# Nanobody variants against a RiboL-PSP-HEPN domain protein

The target is a RiboL-PSP-HEPN domain-containing protein from Alphaproteobacteria.

Target sequence: MASSRFQDLQARVKELKRMLLPSKFDPTGSYKDPLRVTTRALSFRVLTHAEVETYLEDRVLEVATTALDAWEMNKFVSVVTFHLIGFGGRATDRPPDSLHATEPNKIKQWPSKTLIDDRFSKCVSEFNKRIRLENHGIKEKNIMEMFIPIGFDMGKCDAIFLQAMSNFGEARGAVAHTSGKGHVQKAVDPKDEYTTLQKLIASLEVIDGEFDRLLNASKAPQ

Starting nanobody, numbered sequentially: QVQLQESGGGLVQPGGSLRLSCAASGFTFSIFYMGWVRQAPGEGREWVSAINPIRSTTYYADSVKGRFTIARDNVKNTLYLLMDSLKSDDTAVYYCARVKNGSSLTDFEFIYWGQGTQVTVSS

All structures and binding effects here are model predictions, so experiments might show otherwise.

## Round 1: I31T

I31T on the binder: predicted binding down vs. the parent, here the starting design. In CDR1, I31 rests against target T65, L68 and S125. Threonine is smaller and more polar, so it probably covers this helical patch less well, though the variant has no reliable pose to confirm that.

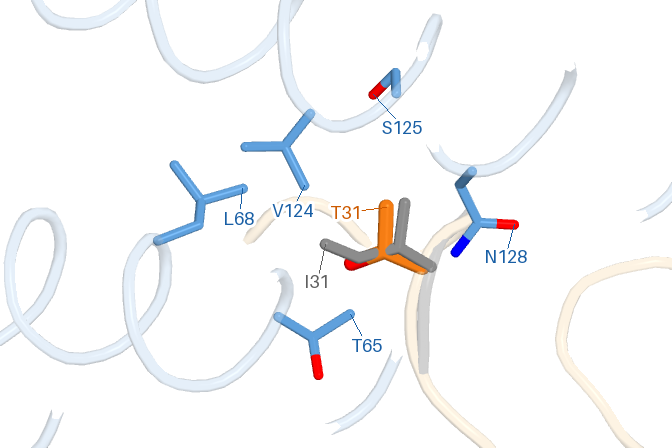
I31T overlaid on the parent's pose near target T65, L68 and S125, with the old side chain gray, the new one orange and target residues blue. The close-ups each come from a single predicted structure, whose polar contacts are dashed; the description keeps to bonds found in a majority of the models.

## Round 2: Y112P

The Y112P variant is expected to lose affinity. Y112 in CDR3 only grazes target M73, yet the model cannot place the mutant confidently. Proline may distort the loop's backbone as well as removing the ring.

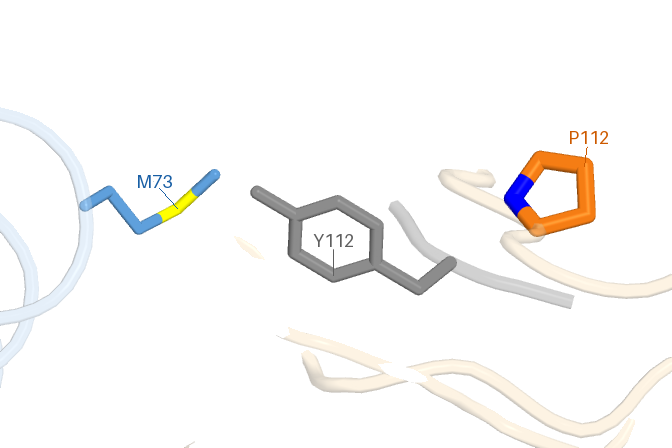
Y112P beside target M73.

## Round 3: N101S

From what the model says, N101S likely enhances binding greatly. In CDR3, N101 hydrogen-bonds to target T65 and T66. The shorter serine nestles against both, hydrogen-bonds to T65 and D69, and forms backbone hydrogen bonds with T66 and D69.

The pose shifts too. Binder T28 gains a hydrogen bond to target S125, binder Y33 gains one to target R5, and binder R98 adds a salt bridge to target E72. Binder V2 leaves target M73, while T28 gives up its packing against target L68 and its backbone bond to E72. The smaller side chain may let the whole interface settle better. This variant becomes the parent.

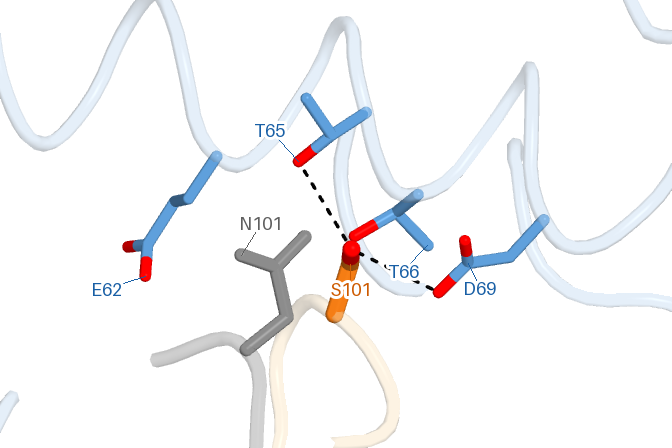
N101S among target E62, T65, T66 and D69.

## Round 4: R98K

All told, the R98K variant is predicted to bind far more weakly. R98 in CDR3 forms salt bridges with target D69 and E72. Lysine keeps the charge but yields no dependable pose, suggesting that arginine's broad guanidinium group is needed to span these carboxylates.

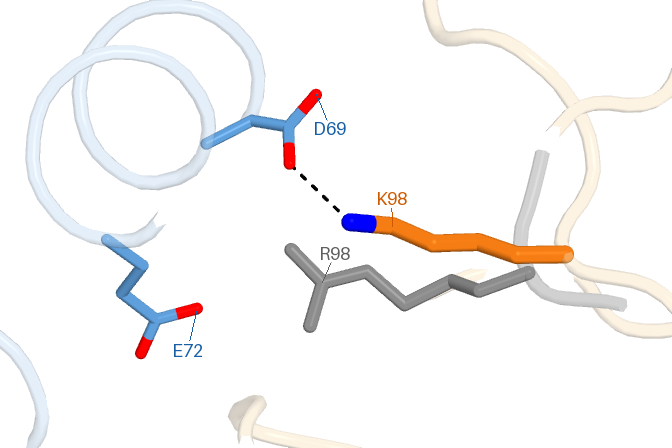
R98K facing target D69 and E72.

## Round 5: R98H

R98H against the target: probable severe impairment, by prediction. Histidine is shorter than arginine and mostly neutral, so it is unlikely to sustain the salt bridges to target D69 and E72. Its own placement is uncertain.

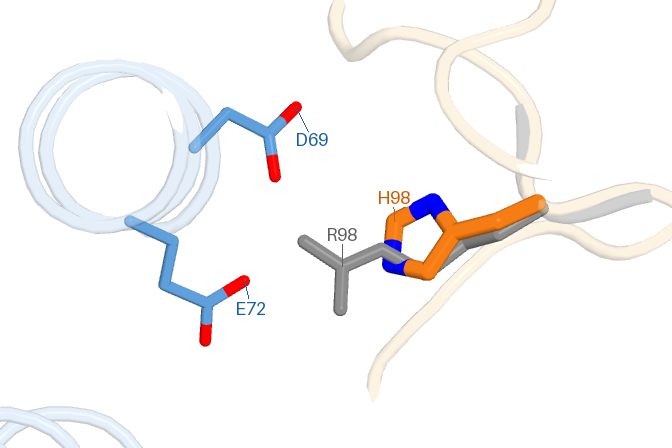
R98H overlaid on the parent's pose, with target D69 and E72.

## Round 6: F32A

F32A on the binder: computed binding sharply down vs. the parent. The CDR1 phenylalanine lies against target T65 and L68. Alanine presumably leaves a gap over this nonpolar surface, and no trustworthy complex emerges.

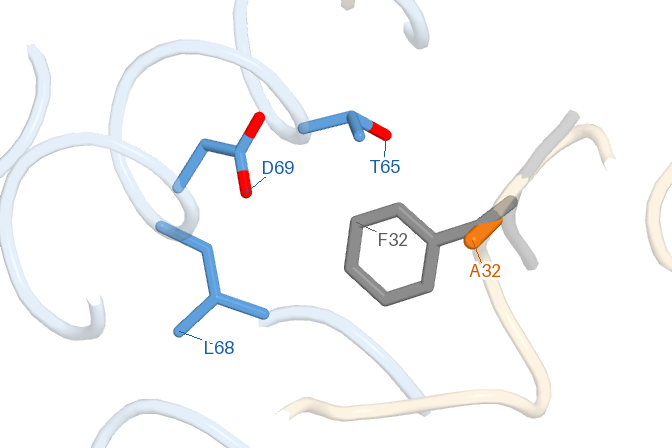
F32A near target T65, L68 and D69.

## Round 7: I31L and Y33E

The I31L/Y33E variant is expected to lose affinity. In CDR1, I31 touches target T65 and N128, whereas leucine keeps N128 and trades T65 for V124 and S125. Binder Y33 hydrogen-bonds to target R5, which glutamate scarcely reaches despite its complementary charge.

Elsewhere, binder L105 picks up target S4, and binder T28 loses its bond to target S125. Either mutation could cause the decline.

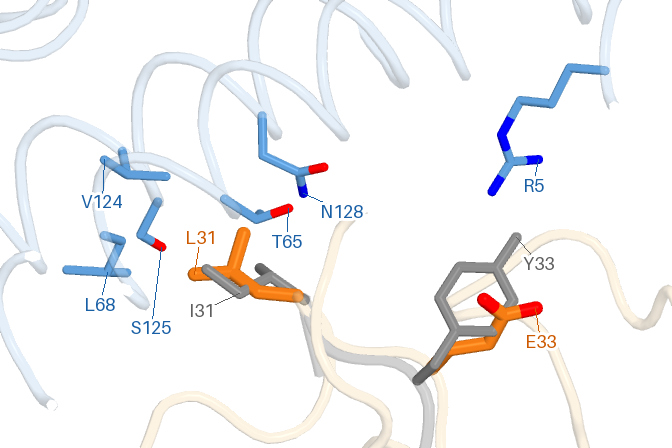
I31L and Y33E with target R5, T65, V124, S125 and N128.

## Round 8: Y112E

According to the model, Y112E likely diminishes binding greatly. In the current parent, Y112 leans on target M73. A charged carboxylate is a poor partner for methionine, which may explain the loss, although the variant's pose is unresolved.

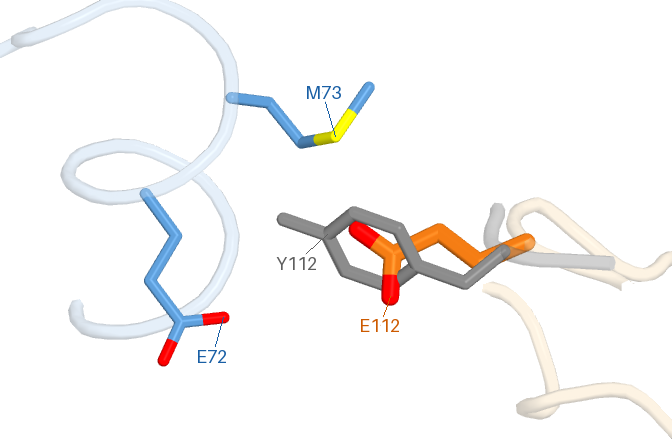
Y112E overlaid on the parent's pose, beside target E72 and M73.

## Round 9: I31N and I111T

All told, the I31N/I111T variant binds far more weakly in the model. Binder I31 contacts target T65 and N128, and I111 in CDR3 sits against target D69. Both replacements are more polar and plausibly weaken this packing. There is no reliable pose, and their effects cannot be separated.

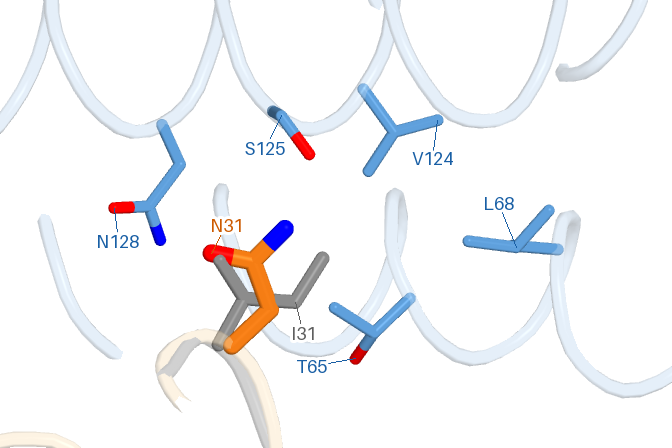
I31N overlaid on the parent's pose, near target T65, L68 and N128.

## Round 10: F32Y

F32Y against the target: probable impairment, as modelled. The CDR1 ring stays on target T65 and gains a hydrogen bond to D69, but loses contact with L68. The new bond apparently does not repay the lost packing and the cost of taking a hydroxyl out of water.

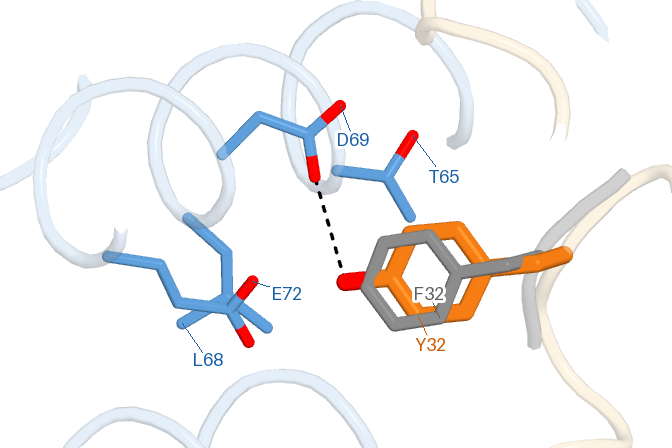
F32Y among target T65, L68, D69 and E72.

## Round 11: T28N

T28N on the binder: predicted binding roughly flat vs. the parent. Threonine and asparagine both hydrogen-bond to target S125 from this CDR1 position, so either small polar residue seems adequate. The parent keeps T28.

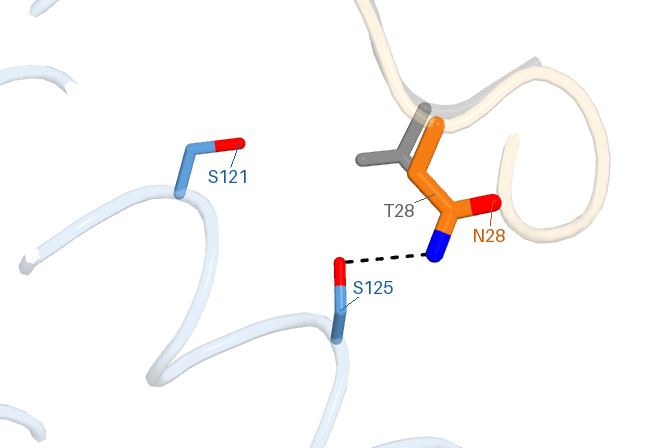
T28N beside target S121 and S125.

## Round 12: T58I and S101T

The T58I/S101T variant is expected to lose much of its affinity. T58 in CDR2 has no consistent target contact, while binder S101 is closely engaged with target T65, T66 and D69. An added methyl could crowd that site, or isoleucine could disturb CDR2. The complex is too uncertain to say which.

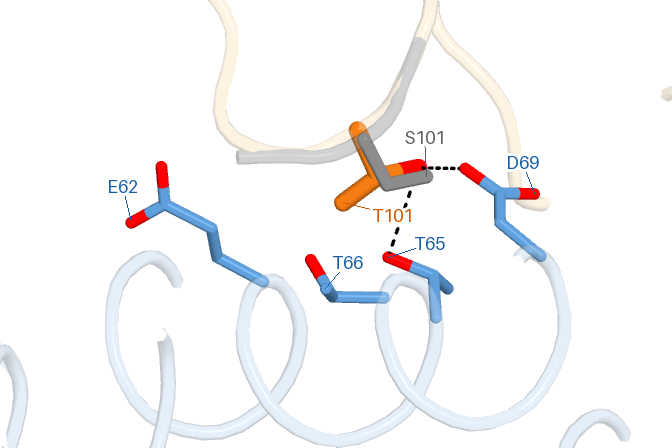
S101T near target E62, T65, T66 and D69.

## Round 13: P53D

From what the model says, P53D likely enhances binding. P53 in CDR2 makes no lasting contact, but aspartate hydrogen-bonds to target N128 and forms a salt bridge with R132. Binder I54 also settles against that arginine, while binder T28 loses its bond to target S125. Pairing an acid with the target's positive charge seems to outweigh this loss. The variant becomes the parent.

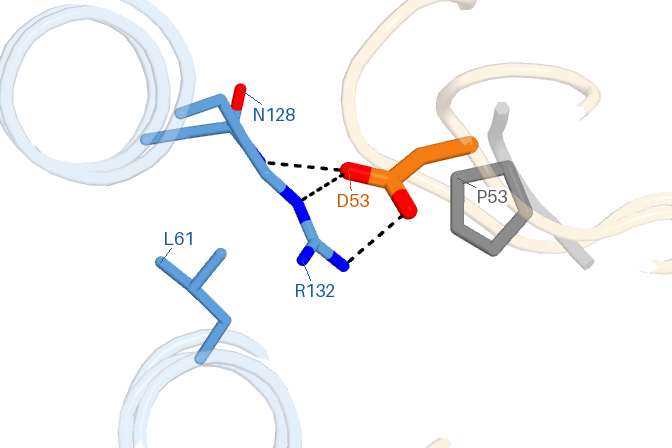
P53D with target L61, N128 and R132.

## Round 14: R55G and L105I

All told, the R55G/L105I variant is predicted to bind more strongly. In CDR3, L105 lies against target R5, whereas isoleucine spreads across S4, R5 and D8 and adds a backbone hydrogen bond with S4. Position 55 in CDR2 has no stable contact before or after.

The contacts point to L105I, but glycine could help by changing the loop's flexibility or charge, so neither earns sole credit. Both mutations pass into the parent.

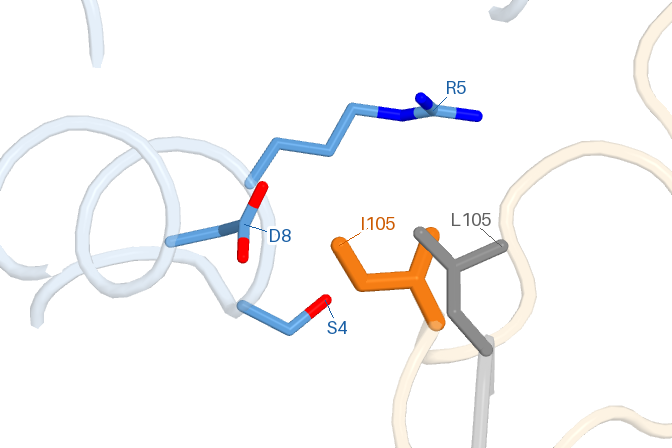
L105I against target S4, R5 and D8.

## Round 15: Y59F

Y59F against the target: probably a wash, by prediction. Y59 in CDR2 only brushes target R5, and phenylalanine holds no contact, so the hydroxyl appears to contribute little. The parent keeps Y59.

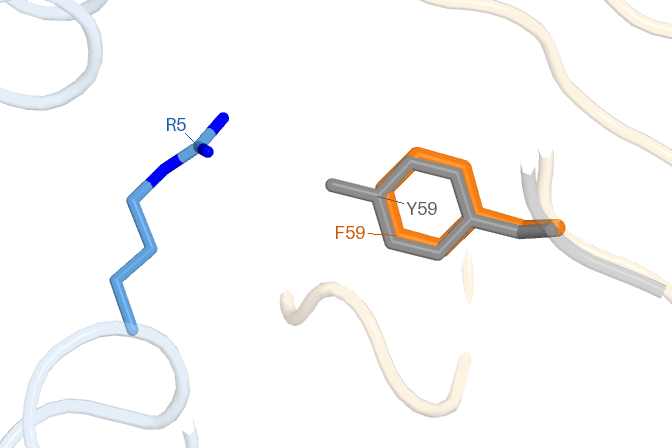
Y59F near target R5.

## Round 16: S101T

S101T alone on the binder: computed binding down vs. the parent. Threonine retains serine's packing and its bonds to target T66 and D69, and also touches E62, but the hydrogen bond to T65 disappears. Its methyl may force the hydroxyl into a less useful orientation. S101 stays.

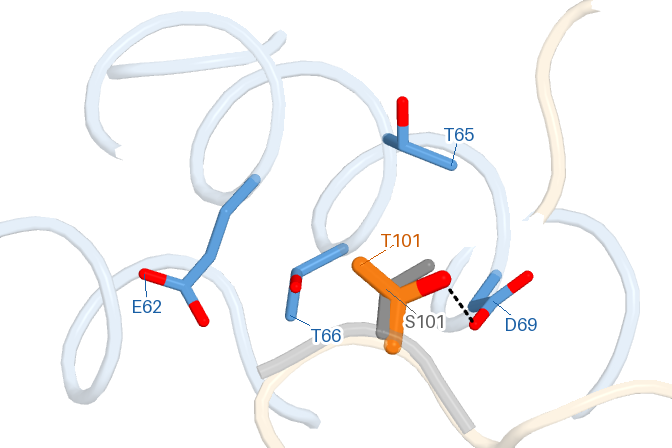
S101T among target E62, T65, T66 and D69.

## Round 17: I54V

The I54V variant is expected to keep about the parent's affinity. Both CDR2 side chains rest on target R132, so isoleucine's extra carbon seems dispensable. The parent keeps I54.

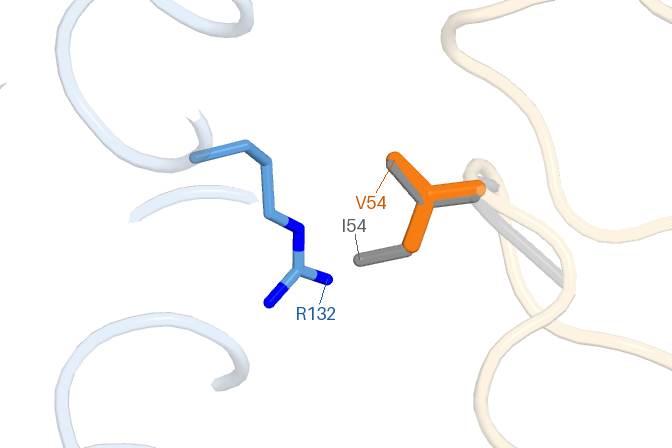
I54V beside target R132.

## The best design

The top-ranked design carries N101S, P53D, R55G and L105I. It is predicted to bind far better than the start, with a confidently modelled interface.

Final sequence: QVQLQESGGGLVQPGGSLRLSCAASGFTFSIFYMGWVRQAPGEGREWVSAINDIGSTTYYADSVKGRFTIARDNVKNTLYLLMDSLKSDDTAVYYCARVKSGSSITDFEFIYWGQGTQVTVSS

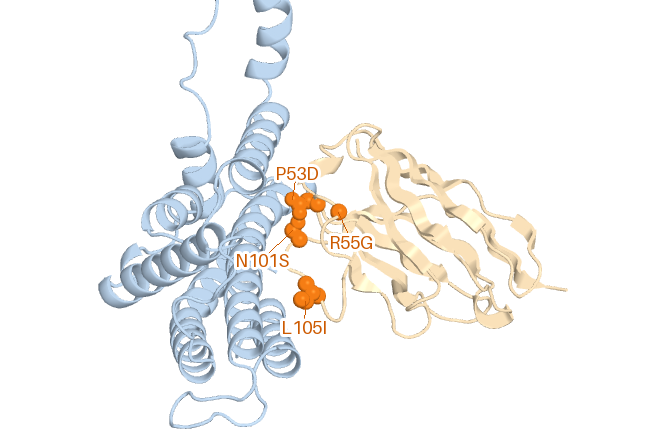
The final complex, with the target pale blue, the binder pale orange and side chains that differ from the start as orange spheres.

## What this target wants

Along the target helix bearing T65, D69 and E72, the predictions favor a small hydrogen-bonding serine at binder position 101 and an arginine at 98. Hydrophobic packing accompanies them: binder F32 on target T65 and L68, binder Y112 on target M73, and binder I31 across target T65, V124, S125 and N128.

Near target N128 and R132, they favor aspartate at binder position 53, with isoleucine or valine at 54. At target S4, R5 and D8, the preferred design uses binder I105, with Y33 bonding to that arginine, though neither position is tested alone. Binder T28, which ends up bonded to target S121, and Y59 each tolerate a conservative swap.

The predictions disfavor polar replacements at binder position 31, alanine or tyrosine at 32, lysine or histidine at 98, asparagine or threonine at 101, and proline or glutamate at 112. At these positions fit appears to matter closely, and keeping a charge or adding a hydrogen bond is not enough.